Student: What surface does this minibinder cover on its target, a bacterial nucleotidyltransferase?

The target sequence is MSPDEILLLKILRELKNVKLETILVGNVACALQGVPVMTQDIDFFVRDTSLNRKKIMQFAKNLKLSVLKPDEALSDMIRTENKEMVVDFVFRLGDKQSFERVRAHSKRVKIGNINAVVASLEDVLLAKKEADRPKDRVVIKLIEETIRIRNEIKKG

The starting binder is MSKEEKIKRIVRPQIILYMTLKKQKKISKIHLLGIKFILKEQGLDLTDEEVKKAVKEVIEELKKEQ

A model of the two together, with the target as the first chain:
């Protein structure tokens, strides 16, 4: 079992333990759907509620993660990290995508004995295009090519 | 078309994409899970070992084509 799979499972188990509903987003979500991108940070989309912010703090405490930019009512994300991992919690995916809409489009990907809820490539792509950051332009092209190949396979 | 041939037709474009669009050494475990996911969406629910075997065979075939 690879170190990156072990770390991902450890994170997913603890999210289940604290009962935090998450959708896996970012580069790991893309890689789990066939996009050839680097998988460094692990990113989760969550609803922005006071209860969820408390669950993130408990998650970080249980995994011995430091919390960067402690929880403030107006922050758009919480970063948790230690020497082994960086786990980011974002309260938005793009400008106008509700948590419920992203969840409805999400895929289930089996990782060990856990079915992770993973944002669709289309929703991640939309969010990256809306952000329009120069660092994402290569990843955007890789996501687009992966979708194109997927569509070609379906045509037979 | 045999099941094995169908699997390789699905895997081959993913390996080409990975090798062409990223300077690469070996297919990571996360990417193997991505290939497994694509196969499952096409009705092919393979084990991890079956996916690894198919990926190895496709890589071998691509090297022979050079």
């Amino acid at each position: 079992m690879s170190p990156d799979e072990i770390l991902l499972l450890k994170i997913l188990r603890e999210l289940k333990n604290v009962k935090l509903e998450t959708i896996l987003v970012g580069n790991v979500a893309c890689a789990l759907q066939g996009v050839p991108v680097m998988t460094q940070d692990i990113d989760f989309f969550v609803r922005d509620t006071s209860l969820n912010r408390k669950k993130i703090m408990q998650f970080a405490k249980n995994l011995k993660l430091s919390v960067l930019k402690p929880d403030e009512a107006l922050s758009d994300m919480i970063r948790t990290e230690n020497k082994e991992m960086v786990v980011d919690f974002v309260f938005r995916l793009g400008d106008k995508q509700s948590f419920e809409r992203v969840r409805a489009h999400s895929k289930r990907v089996k990782i060990g004995n856990i079915n992770a809820v993973v944002a669709s490539l289309e929703d991640v792509l939309l969010a990256k295009k809306e952000a329009d950051r120069p660092k994402d332009r290569v990843v955007i092209k890789l996501i687009e090519e992966t979708i194109r190949i997927r569509n070609e396979i379906k045509k037979g | 078309m045999s099941k094995e041939e169908k699997i390789k037709r699905i895997v081959r474009p993913q390996i080409i994409l990975y090798m062409t669009l990223k300077k690469q050494k070996k297919i990571s475990k996360i990417h193997l899970l991505g290939i497994k996911f694509i196969l499952k969406e096409q009705g092919l629910d393979l084990t991890d070992e079956e996916v690894k075997k198919a990926v190895k065979e496709v890589i071998e075939e691509l090297k022979k084509e050079q």

Tutor: It covers a patch of helices, loop and strand. The binder's first helix lies against the target's loop residue P36 and the helical stretch from L142 to I153. Its second helix meets target D4, E5, A31 to Q33, and the strand from K107 to I111. Every structure and binding outcome here is computed, and none is measured.

Student: What happens to binding when the binder carries L33I?

Tutor: It is predicted to stay level. In the second helix, leucine rests against target L32 and I111. Isoleucine keeps L32 and trades I111 for E5, so a similarly sized hydrophobic side chain seems to serve equally well. The starting binder remains the best design so far.

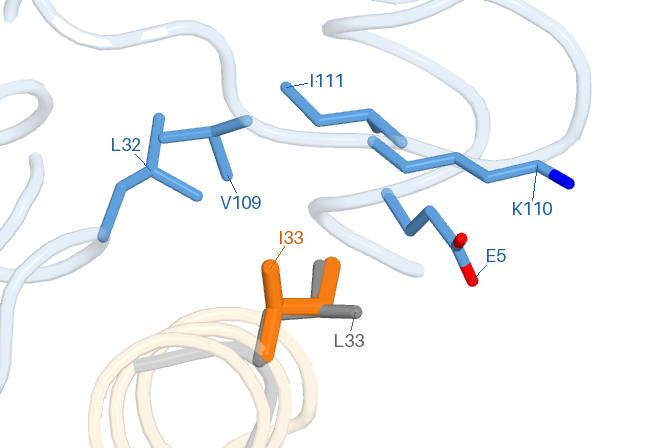
Binder L33I near target E5, L32 and I111, with the old side chain gray, the new one orange and target residues blue. The close-ups each come from a single predicted structure, whose polar contacts are dashed; only those that persist from model to model count as bonds in the text.

Student: Does L33A weaken the interaction?

Tutor: Yes, severely, in the prediction. The mutant has no reliable placement on the target, so its contacts cannot be read. Alanine is presumably too short to cover target L32 as leucine and isoleucine do. Leucine stays.

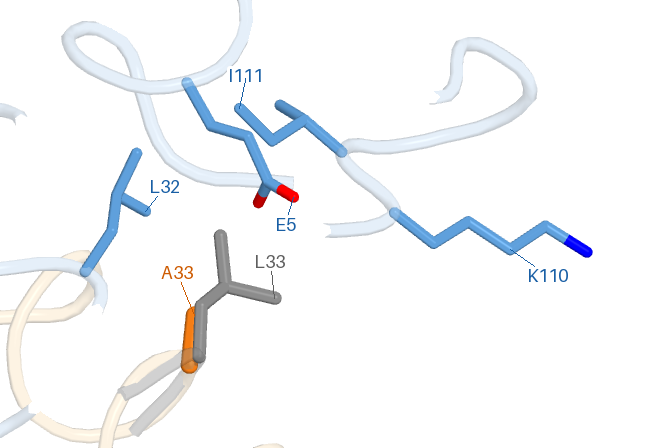
Binder L33A with target E5, L32, K110 and I111.

Student: Give a verdict on I38V: tighter, looser or the same?

Tutor: Tighter, as modelled. Isoleucine in the second helix presses on target Q33, whereas valine only grazes Q33 and G34. Meanwhile, the backbone of binder I30 gains a hydrogen bond to target D4. Perhaps less bulk lets the helix settle more comfortably. This becomes the best design so far.

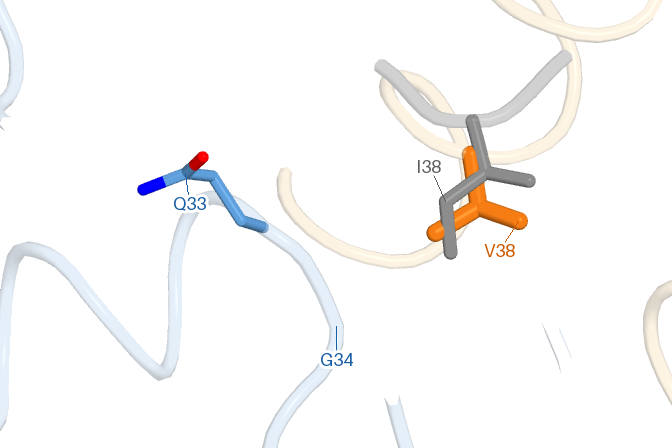
Binder I38V beside target Q33 and G34.

Student: Gain, loss or no change from S28A?

Tutor: A predicted loss. This serine, in the loop before the second helix, brushes target D4. Alanine makes no lasting contact, and binder I30 also stops packing against D4. Serine often caps the start of a helix, so its hydroxyl may help position I30. The replacement is dropped.

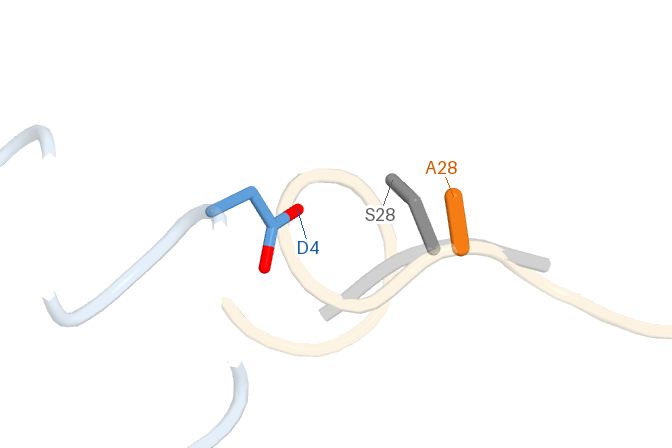
Binder S28A near target D4.

Student: Is binding lower or higher after L33P?

Tutor: Much lower, by the prediction, with no dependable bound arrangement. Proline lacks leucine's reach toward target L32 and I111, and it has no backbone amide hydrogen to bond within the helix. Either could contribute. Leucine is kept.

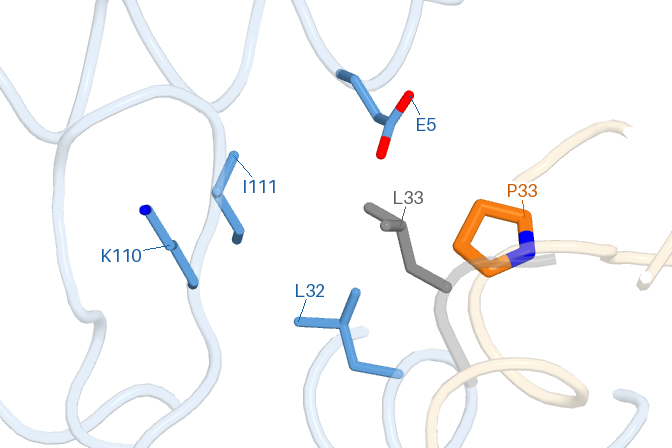
Binder L33P with target E5, L32, K110 and I111.

Student: How does binding respond to L21V?

Tutor: It is expected to improve greatly. Both leucine and valine pack against target L142 from the first helix. Elsewhere, binder L33 picks up target E5, while the hydrogen bond from binder I30 to target D4 disappears. The smaller side chain may fit better, but the contacts do not explain so large a gain. The best design so far now carries L21V/I38V.

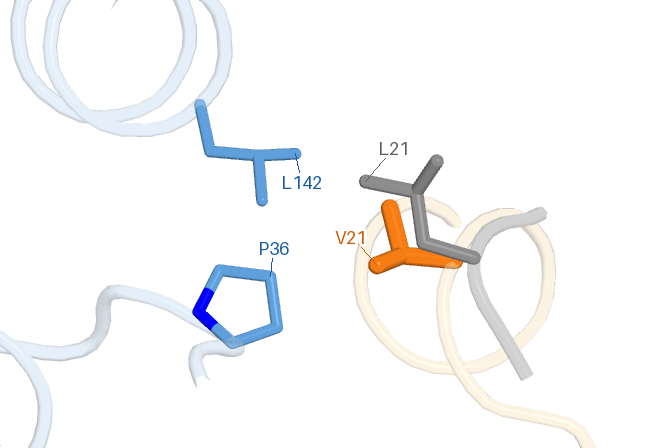
Binder L21V with target P36 and L142.

Student: Does G34D weaken the interaction?

Tutor: Yes, the predicted weakening is drastic, and the mutant finds no convincing position. The binder's glycine lies just against target A31, L32, Q33 and G34. Aspartate probably forces both bulk and charge into a gap with little room for either. Glycine stays.

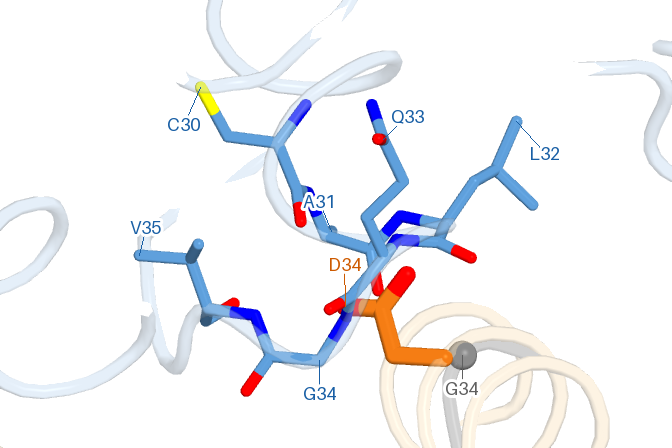
Binder G34D laid onto the earlier design's pose, with target C30 through V35.

Student: Tighter, looser or the same with K22W?

Tutor: Looser, as computed. Lysine in the first helix only skims target V37 and M38. Tryptophan packs against P36, V37 and M38 and hydrogen bonds to the P36 backbone, but binder L33 loses target E5. The large ring might shift the binder, though the richer local contacts offer no clear reason for the decline. It is not kept.

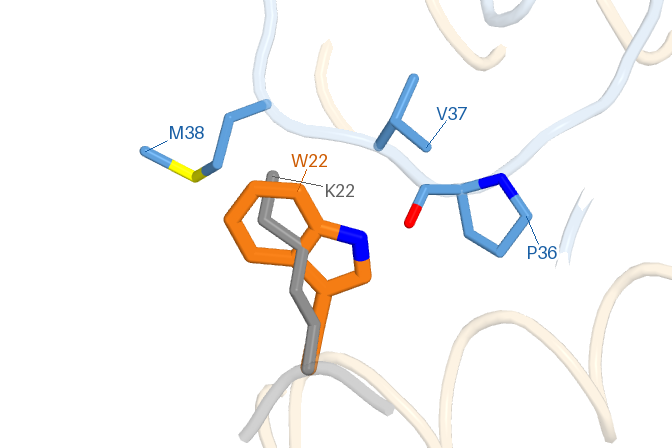
Binder K22W against target P36, V37 and M38.

Student: Gain, loss or no change from Y18W/L33Q?

Tutor: A large predicted loss. Tryptophan in the first helix sits on target P36, as tyrosine does. Glutamine only brushes target E5 and L32, where leucine packs against both. Binder L17 gains target L142, and binder H31 gains target P36 but loses a hydrogen bond to the target's V37 backbone. A polar residue at 33 is a plausible culprit, but the replacements cannot be separated. Both are dropped.

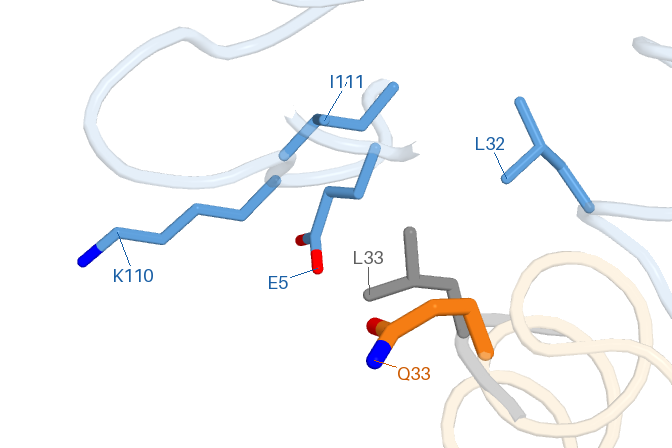
Binder L33Q with target E5, L32, K110 and I111.

Student: Is binding lower or higher after F37E/Q42V?

Tutor: Lower, in the model. Both sit in the second helix. Phenylalanine spans target Q33, K107 and V109, while glutamate retains only V109. Valine at 42 adds target R150 and K154 to glutamine's contact with I153. Binder K6 and R9 also reach target I153, and R9 forms a salt bridge with target E152. However, binder L17 loses target E145, and binder L33 loses target E5. The new contacts apparently fail to repay the losses, and neither replacement is kept.

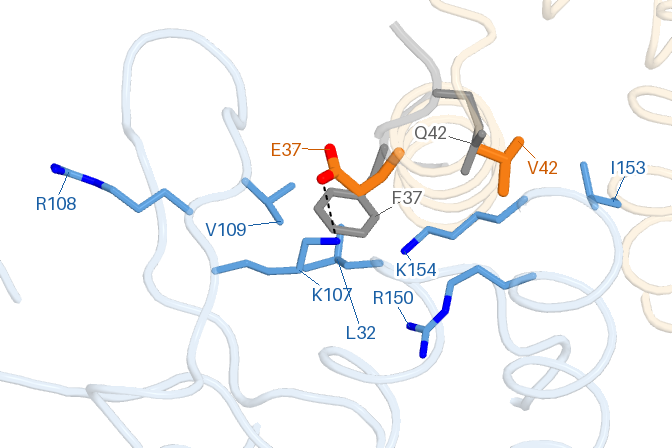
Binder F37E/Q42V with target K107, V109, R150, I153 and K154.

Student: What happens to binding with L17T/G34L?

Tutor: It is predicted to deteriorate sharply, leaving no trustworthy bound structure. Leucine 17 in the first helix bridges target P36, E145 and I149, and threonine is shorter and more polar. Leucine at 34 would probably crowd the target's A31 to G34 stretch, as aspartate may. Either replacement could be responsible, and both are discarded.

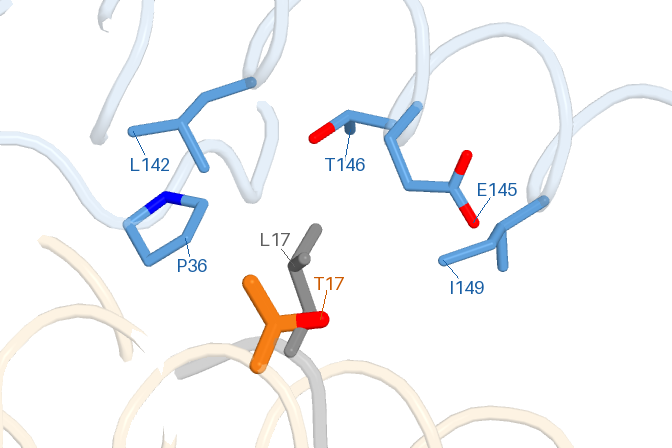
Binder L17T laid onto the earlier design's pose, with target P36, L142, E145, T146 and I149.

Student: Does F37V weaken the interaction?

Tutor: Yes, according to the prediction. Like glutamate, valine holds target V109 but gives up Q33 and K107. A salt bridge appears between binder E41 and target K107 without making up the difference. This suggests that the broad ring matters, beyond simply being hydrophobic. Phenylalanine stays.

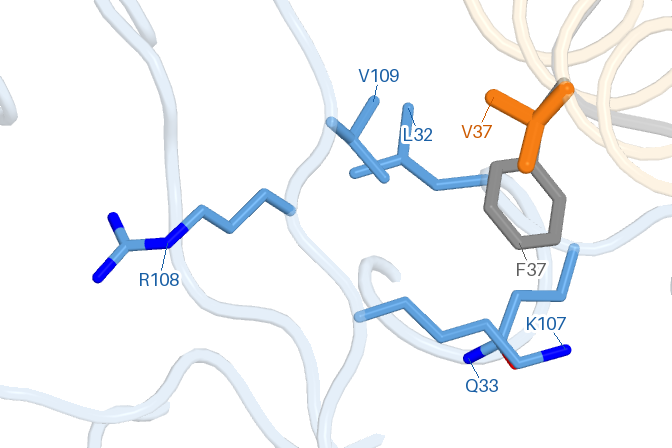
Binder F37V with target Q33, K107 and V109.

Student: What is the verdict on K22F/Q42N?

Tutor: Tighter, as predicted. Phenylalanine turns lysine's glancing contact into packing against target P36, V37 and M38. Asparagine only grazes target I153 and K154, where glutamine leans on I153. Binder Q14 also gains a hydrogen bond to the target's G34 backbone. Phenylalanine may suit this loop better than the larger tryptophan, but Q42N could equally contribute. Both join the best design so far.

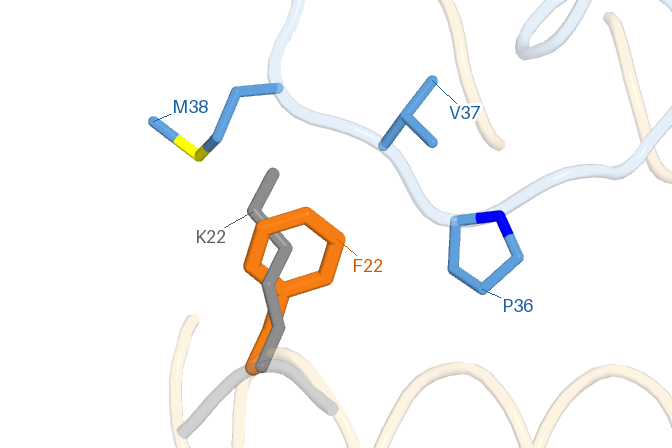
Binder K22F against target P36, V37 and M38.

Student: Gain, loss or no change from N42E?

Tutor: A computed loss. Glutamate packs against target I153, which asparagine hardly reaches. Placing a charge against a hydrophobic side chain may be costly, although the contacts alone do not settle the cause. Asparagine is retained.

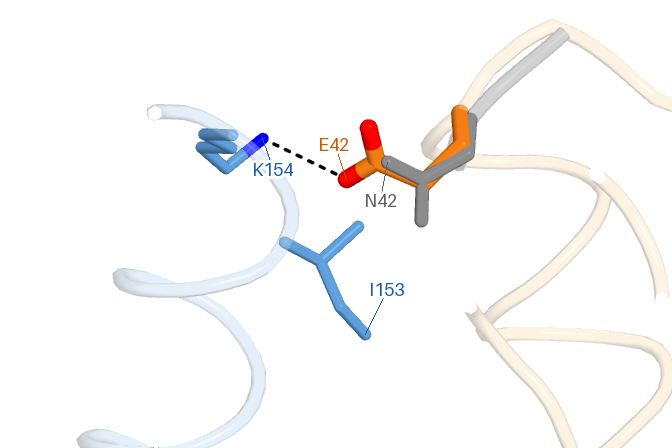
Binder N42E beside target I153 and K154.

Student: Is binding lower or higher after Y18H/M19R?

Tutor: Higher, in the prediction. Histidine keeps tyrosine's contact with target P36 using a smaller ring. Next to it in the first helix, neither methionine nor arginine makes a consistent target contact. Binder L17 gains target L142, while the hydrogen bond from binder Q14 to target G34 is lost. The helix may sit a little differently, but neither replacement can be credited alone. Both enter the best design so far.

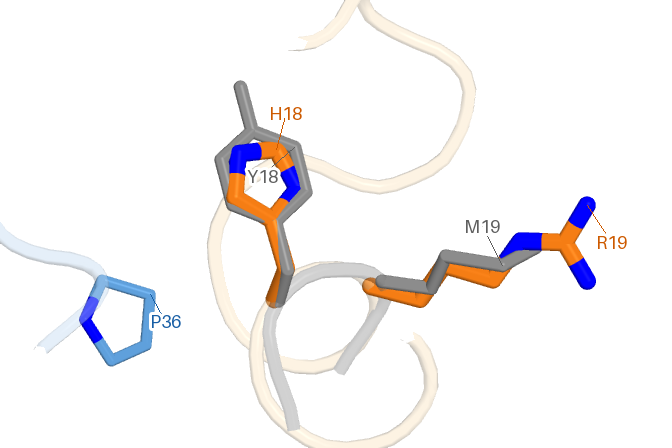
Binder Y18H/M19R with target P36.

Student: What does H31M do to binding?

Tutor: It is expected to worsen it. Histidine, early in the second helix, packs against target A31 and hydrogen bonds to the target's V37 backbone. Methionine gives up both for P36, while binder I30 picks up target A31. The new packing probably cannot substitute for that hydrogen bond, so histidine stays.

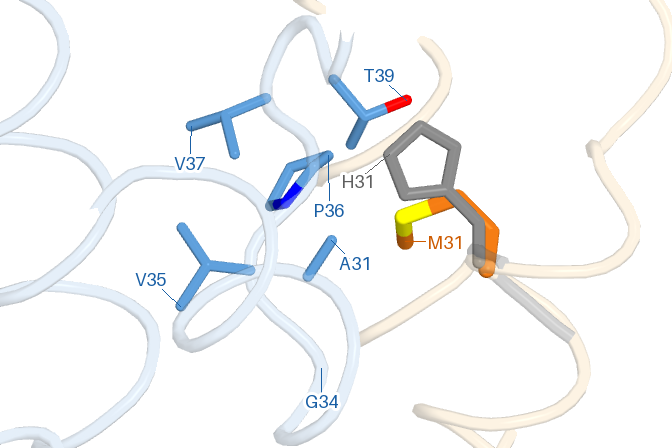
Binder H31M with target A31, P36 and V37.

Student: Which design comes out best overall?

Tutor: The one carrying Y18H/M19R/L21V/K22F/I38V/Q42N. It is predicted to bind far better than the starting binder, and its modelled interface is a confident one.

Its sequence is MSKEEKIKRIVRPQIILHRTVFKQKKISKIHLLGIKFVLKENGLDLTDEEVKKAVKEVIEELKKEQ

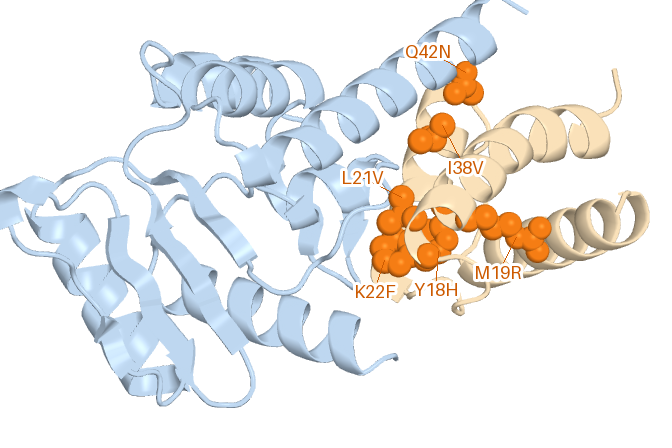
The whole final complex, with the target pale blue, the binder pale orange and side chains that differ from the start as orange spheres.

Student: So what does this target want from a binder?

Tutor: The predictions favor closely fitted, mostly hydrophobic packing with a few polar anchors. On the first helix, binder L17 bridges target P36, L142, E145 and I149, while R9, I10 and P13 cover target I149 and I153, and R9 hydrogen bonds to the target backbone. A compact valine is favored at 21, against target L142. Histidine at 18 and phenylalanine at 22 cover the target's P36 to M38 loop, though each arrives with another replacement.

On the second helix, the models favor leucine or isoleucine at 33 against target L32, glycine at 34, a broad ring at 37 over target Q33, K107 and V109, and valine at 38. Binder S28 just before the helix and H31, with its hydrogen bond to the target backbone, both appear worth keeping. Binder I30 packs against target D4 and L32, and binder K29 forms a salt bridge with target E5.

The predictions argue against alanine, proline and probably polar residues at 33, added bulk or charge at 34, a smaller side chain at 37, tryptophan at 22 and glutamate at 42. Extra contact does not by itself improve predicted binding, and at 21 and 38 the smaller side chain fares better.